Substitutions in a nanobody against a BolA family protein

The target was a transcriptional regulator of the BolA protein family from Betaproteobacteria.

Target sequence: MHPDIQRYLIALEKLNASHVEFIDNSSDHAGHAGHHGDGPSHLTLNIVSDAFAGQNRVSRHRLVYDILKDWMPNPIHALVINAKTSNEK

Starting nanobody, numbered sequentially along the chain: QVQLQESGGGLVQPGGSLRLSCAASGFSVINVVDSWVRQAPGEGREWVSTILGRGPFTYYADSVKGRFTIARDNVKNTLYLLMDSLKSDDTAVYYCARSRKSDPDRAYWGQGTQVTVSS

Predicted structure:
Amino acid sequence: MHPDIQRYLIALEKLNASHVEFIDNSSDHAGHAGHHGDGPSHLTLNIVSDAFAGQNRVSRHRLVYDILKDWMPNPIHALVINAKTSNEK
Amino acid sequence: QVQLQESGGGLVQPGGSLRLSCAASGFSVINVVDSWVRQAPGEGREWVSTILGRGPFTYYADSVKGRFTIARDNVKNTLYLLMDSLKSDDTAVYYCARSRKSDPDRAYWGQGTQVTVSS
């Protein structure tokens, strides 16, 4: 696991999620796969937490952004957030 | 002082199973990041699996998803890797590693246990 991803997972623990997954899409934007010297910069976050209950999509995204803000826009250049509660699937 | 000791490695046939153990000391399990990492001869280290805090938050490399299970006995402070459906590509020295959540880049490592998958 990339050290940056590990730090993000630790920071997100306060959400008490039942599922947290990062997908690294950085190779899709860098041109050559396997030579990404700056680490993961284009991420998709799949997160399931009941901390999102009663919140719309904008509020859920703000909650995640507030936790990860010190890593944005660098090294996280782009972040796609899929935030759900345990009852939503 | 933090100490980690792996055990449970050995020779197994393809399709077989093993359970690796890592006896740990030194930290409260709520404040740690525990990982399994493997290294085949002549290759770099490959991350296998991680468990955070008290659990149940577990993460796996794509190469082992569905076949390997990380577990931890928080009372005994012992980390496990349950390996099923073993393949020749799983042959490696397996290391456990532990770091503090507050300093995740500074891991303490065991000495490793050899897993060999061969006919």

All structures and outcomes here are a structural model's predictions, unverified by measurement.

The first mutant changed S to G at position 99 in CDR3. Judged against the starting design, its predicted hold on the target was looser. Serine had only grazed the target's Q6, yet the mutant could not be placed reliably. So faint a contact explains little, though glycine may have made the loop too flexible.

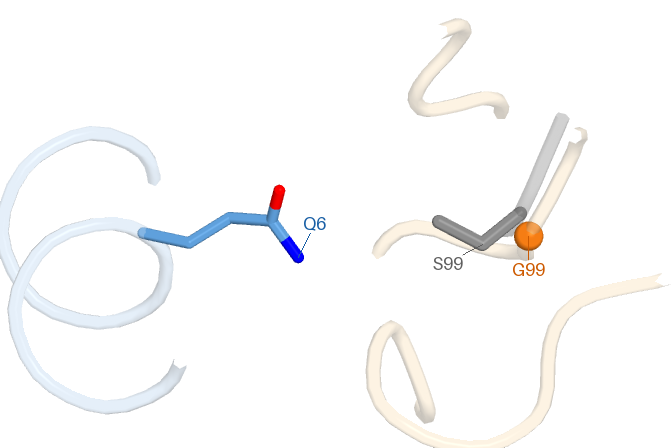
S to G at position 99 beside the target's Q6, with the old side chain gray, the new one orange and target residues blue. In every panel, a dashed line is a polar contact in that particular model; a bond that most other predictions lack is treated as absent in the text.

Applied together, V to R at position 33 in CDR1 and P to S at position 104 in CDR3 were predicted to be highly detrimental to binding. Valine had rested on the target's Q6, and proline on its Q6 and I10. No dependable pose emerged, perhaps because polar replacements suited this helical surface poorly.

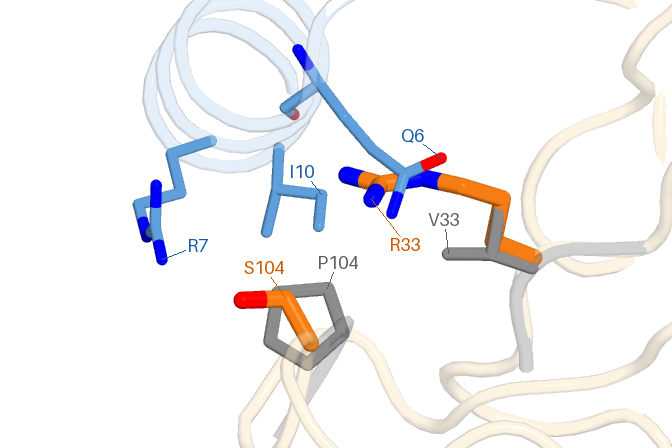
V to R at position 33 and P to S at 104, laid onto the earlier pose near the target's Q6, R7 and I10.

With V to F at position 33 and K to N at position 101 in CDR3, computed affinity declined, and the binding arrangement became uncertain. Lysine had lain against the target's I10 and formed a salt bridge with its E13. Asparagine lacks that charge, and phenylalanine may have crowded the target's Q6.

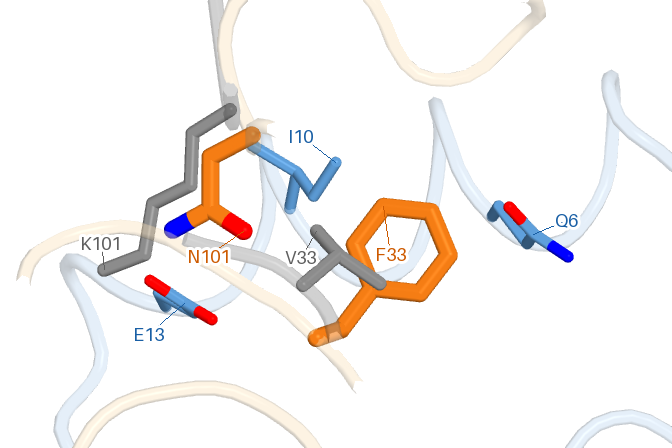
V to F at position 33 and K to N at 101, with the target's Q6, I10 and E13.

According to the model, T to K at position 50 with L to M at position 52, both in CDR2, decreased binding. Threonine had brushed the target's M1, while leucine had nestled against its L9. The mutant had no clear pose, but a charge beside these nonpolar residues could have been costly.

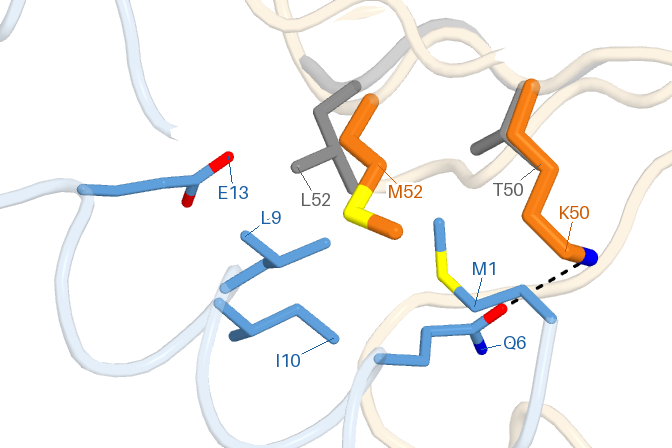
T to K at position 50 and L to M at 52, near the target's M1, L9 and I10.

Changing G to R at position 55 in CDR2 and D to Y at position 105 in CDR3 made the predicted hold much firmer. Arginine reached the target's S18, where glycine had made no lasting contact. Tyrosine traded aspartate's salt bridge with the target's R7 for packing against its P3, D4 and R7 and a hydrogen bond to D4. The binder's P104 left the target's I10, but its F57 gained the target's H19 and V20, and its Y59 hydrogen-bonded to the V20 backbone. Broader contact apparently outweighed the lost charge pair, and this mutant became the current lead.

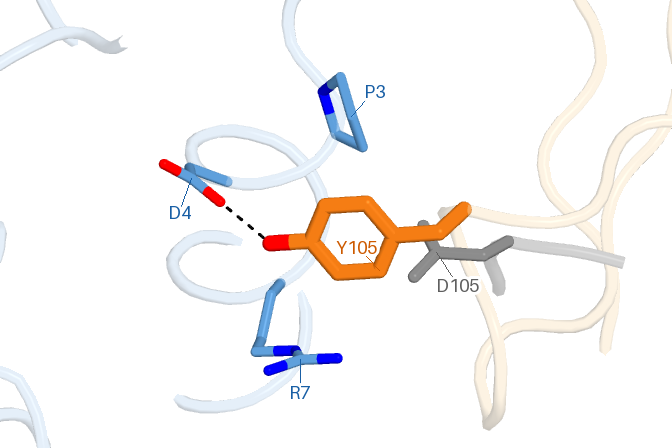
D to Y at position 105, with the target's P3, D4 and R7.

Applied to this new lead, S to G at position 35 in CDR1 and F to M at position 57 in CDR2 were predicted to harm binding. Serine's light touch on the target's Q6 disappeared. Methionine kept the target's H19 and V20 but lost S18, and other contacts shifted. A flexible chain may have covered this strand less well than a flat ring.

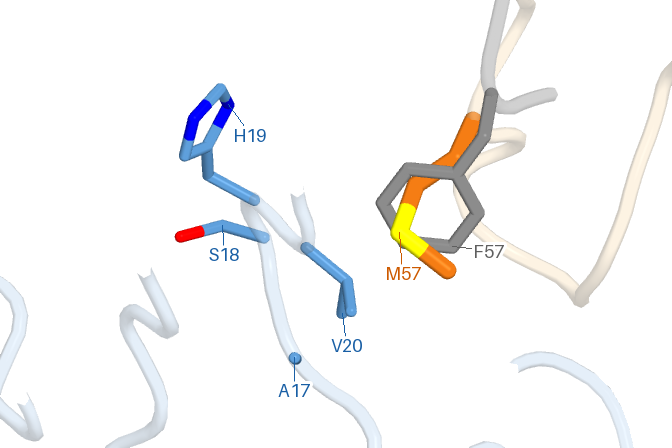
F to M at position 57, with the target's A17, S18, H19 and V20.

In silico, T to W at position 50 with S to L at position 99 sent affinity far below that of the current lead. Threonine had been lying against the target's M1, and serine skimming its Q6. No convincing pose remained, suggesting too little room for one or both larger side chains.

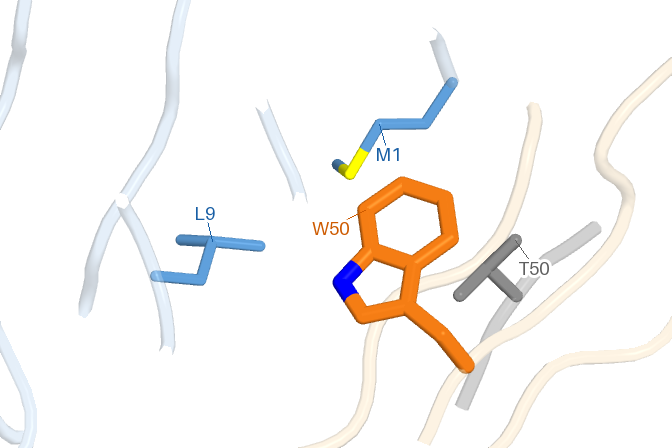
T to W at position 50, with the target's M1 and L9.

The model indicated that F to I at position 57, made alone, decreased binding. Phenylalanine had covered the target's S18, H19 and V20, whereas isoleucine scarcely reached its A17 and V20. A new hydrogen bond from the binder's R55 to the target's N16 did not compensate. Like methionine, isoleucine seemed a poor substitute for an aromatic ring.

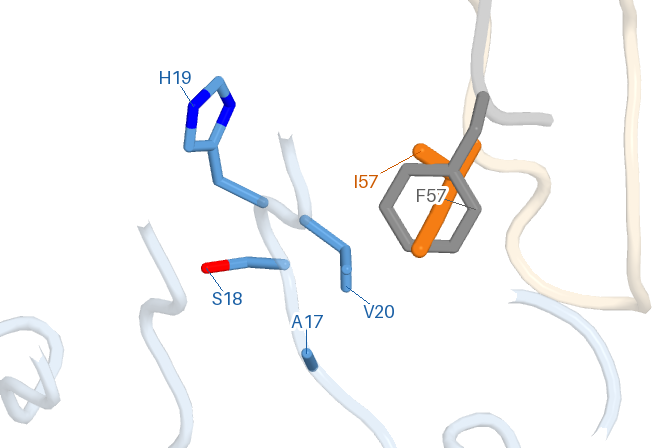
F to I at position 57, with the target's A17, S18, H19 and V20.

With K to Y at position 101 and Y to N at position 105, the modelled hold was much looser than the current lead's. Y101 still met the target's I10, but a hydrogen bond replaced the salt bridge to its E13. N105 hydrogen-bonded to the target's R7, giving up the ring's packing and the bond to its D4. Either exchange could have been responsible.

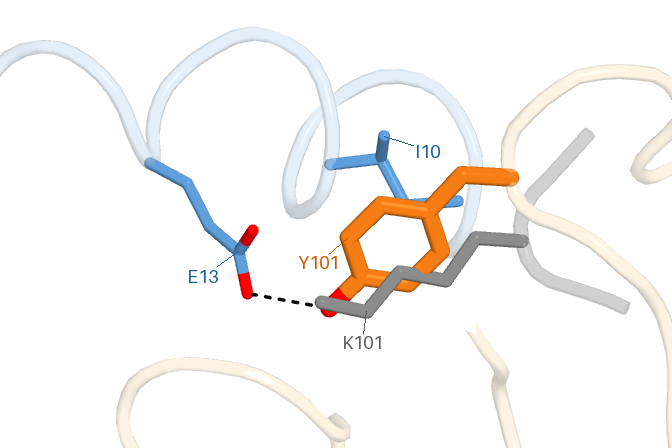
K to Y at position 101, with the target's I10 and E13.

Together, Y to V at position 59 in CDR2 and Y to H at position 105 were predicted to be severely detrimental, leaving no trustworthy pose. Y59 had spanned the target's M1, L9 and V20 and hydrogen-bonded to the V20 backbone. Valine has neither that reach nor a hydroxyl, and histidine may have fallen short of the target's D4.

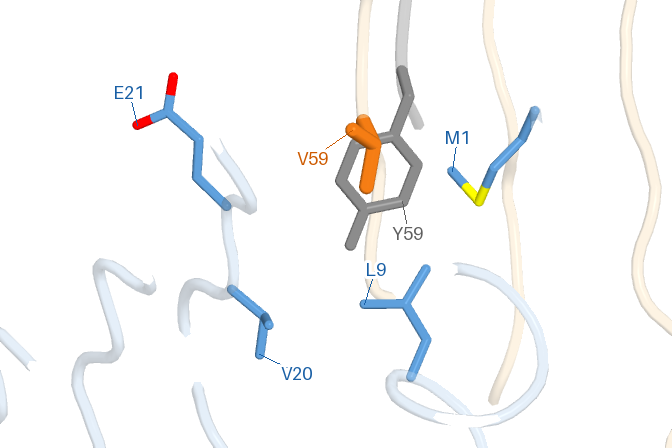
Y to V at position 59, with the target's M1, L9, V20 and E21.

After the single substitution L to V at position 52, computed affinity declined steeply. Leucine had made hydrophobic contact with the target's L9, and the mutant's placement was unresolved. Valine is also nonpolar, but shorter and branched nearer the backbone, so reach and shape probably mattered here.

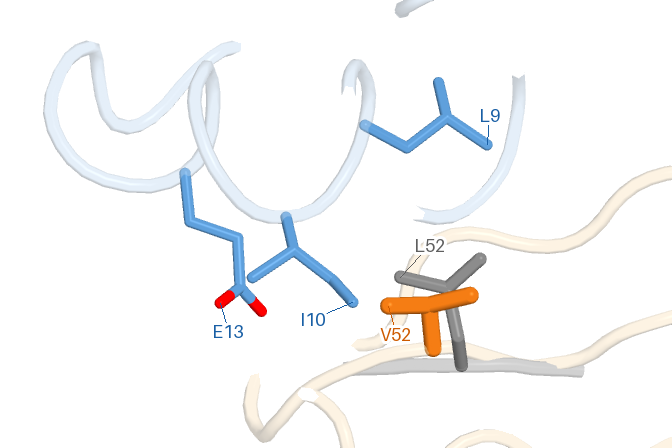
L to V at position 52, with the target's L9, I10 and E13.

According to the model, F to Y at position 57 with K to Q at position 101 increased binding. Tyrosine shifted from the target's S18 and H19 to its A17, hydrogen-bonding to that backbone while keeping V20. Glutamine stayed on the target's I10 without the salt bridge to its E13, which now accepted a hydrogen bond from the backbone of the binder's R54. The new hydrogen bonds may have repaid that loss, and both substitutions were carried forward.

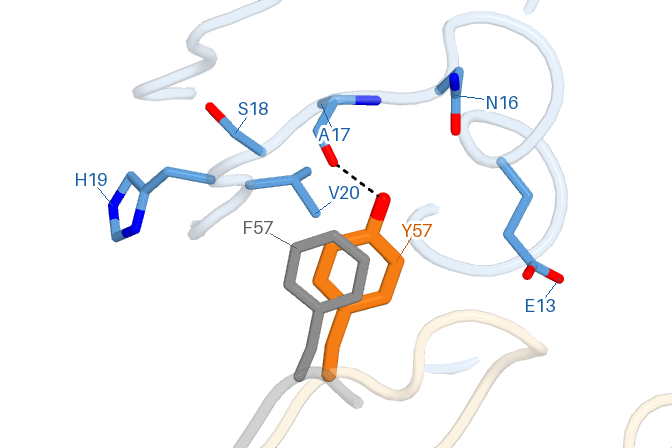
F to Y at position 57, near the target's A17, S18, H19 and V20.

Judged against that lead, P to L at position 104 gave a firmer predicted hold. Proline had sat against the target's P3 and Q6, while leucine lay across its Q6, R7 and I10, plausibly fitting better between neighbouring helical turns. Elsewhere, the binder's Y59 gained the target's E21, and its R55 lost a hydrogen bond to the target's A17 backbone. This mutant became the current lead.

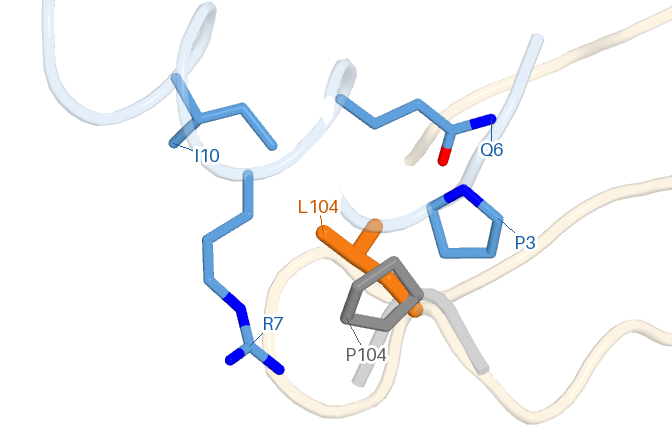
P to L at position 104, with the target's P3, Q6, R7 and I10.

Combining R to G at position 55 with Y to S at position 57 was predicted to be very damaging to binding. Glycine lost the target's S18, and serine left its A17 and V20 to hydrogen-bond with E13. The binder's R54 and Y59 also lost their hydrogen bonds to the target. Small residues apparently could not keep CDR2 seated along the strand.

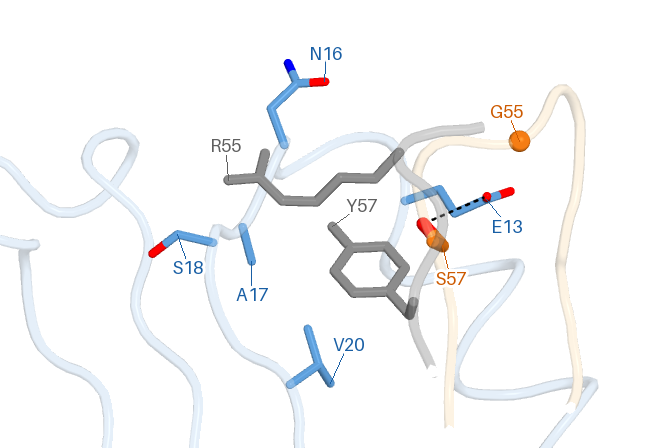
R to G at position 55 and Y to S at 57, near the target's E13, A17, S18 and V20.

In silico, R to L at position 55 with Y to R at position 105 lowered affinity. Leucine preserved the contact with the target's S18. Arginine, however, gave up the target's P3 and D4 and brought a positive charge close to its R7, so repulsion was a likely contributor.

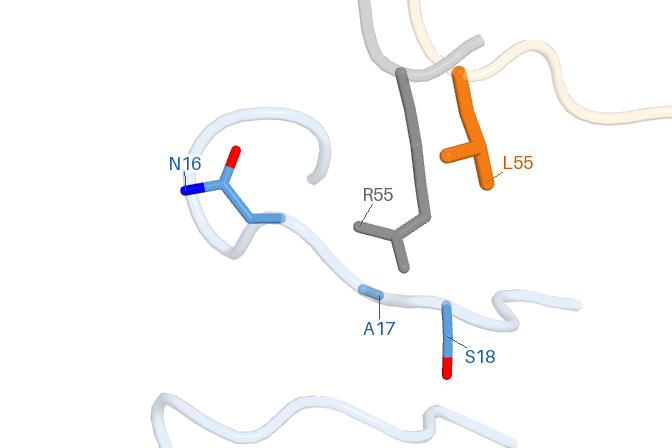
R to L at position 55, with the target's N16, A17 and S18.

In the model, L to S at position 52 with Q to Y at position 101 greatly decreased binding, and no pose could be assigned with confidence. Leucine had leaned on the target's Q6 and L9, and glutamine on its I10. The earlier valine result suggested that shortening residue 52 was costly, although tyrosine may have contributed.

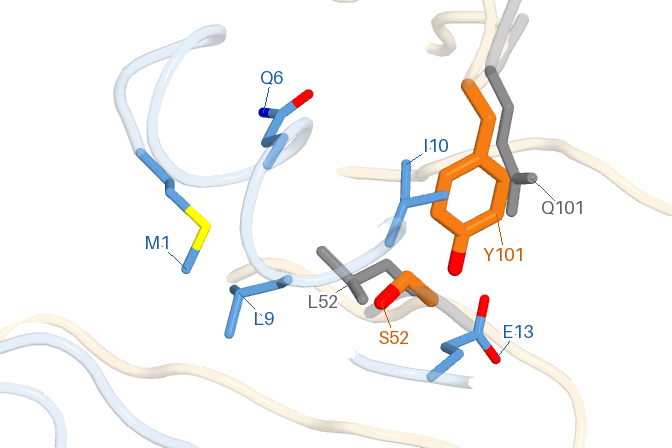
L to S at position 52 and Q to Y at 101, laid onto the earlier pose near the target's Q6, L9 and I10.

With L to N at position 104 and Y to F at position 105, the predicted hold was far looser. N104 made only a backbone hydrogen bond to the target's R7. Phenylalanine took over leucine's place on the target's Q6, R7 and I10, leaving its P3 and, without a hydroxyl, the bond to D4. One ring seemingly could not do the work of both former side chains.

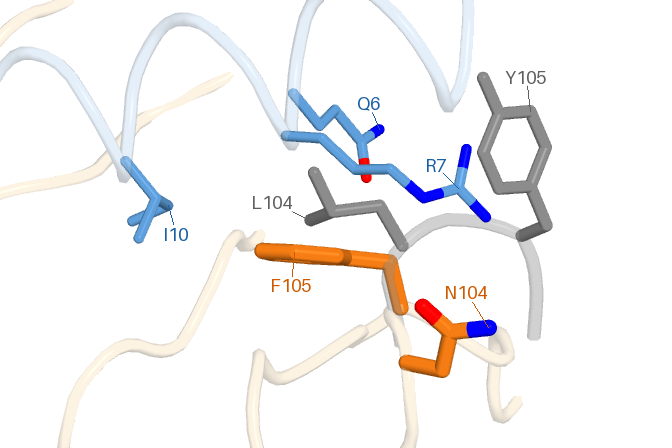
L to N at position 104 and Y to F at 105, with the old binder laid onto the new pose near the target's Q6, R7 and I10.

The best design overall, predicted to bind far better than the start, carried G to R at position 55, F to Y at 57, K to Q at 101, P to L at 104 and D to Y at 105.

Final sequence: QVQLQESGGGLVQPGGSLRLSCAASGFSVINVVDSWVRQAPGEGREWVSTILGRRPYTYYADSVKGRFTIARDNVKNTLYLLMDSLKSDDTAVYYCARSRQSDLYRAYWGQGTQVTVSS

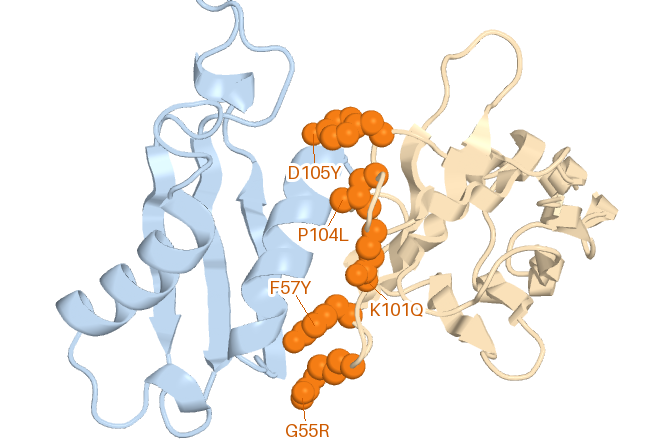
The whole final complex, with the target pale blue, the binder pale orange and side chains that differ from the start as orange spheres.

The predictions favored a binder covering both the target's N-terminal helix and the nearby strand. On the helix, they favored leucine at binder position 52 against L9, leucine at 104 across Q6, R7 and I10, and tyrosine at 105 to meet P3 and hydrogen-bond with D4. Along the strand and adjoining loop, they favored tyrosines at 57 and 59, bonding to the target's backbone at A17 and V20, and a side chain at 55 long enough to reach S18. Glutamine at 101 served without a salt bridge. Of these preferences, only the leucines and an aromatic ring at 57 were supported by single substitutions, and the rest were inferred from pairs. The predictions argued against shortening residue 52, removing the rings at 57 or 59, placing bulk or charge at 33 or 50, replacing serine at 99 with glycine or leucine, and putting a positive charge at 105 beside the target's R7.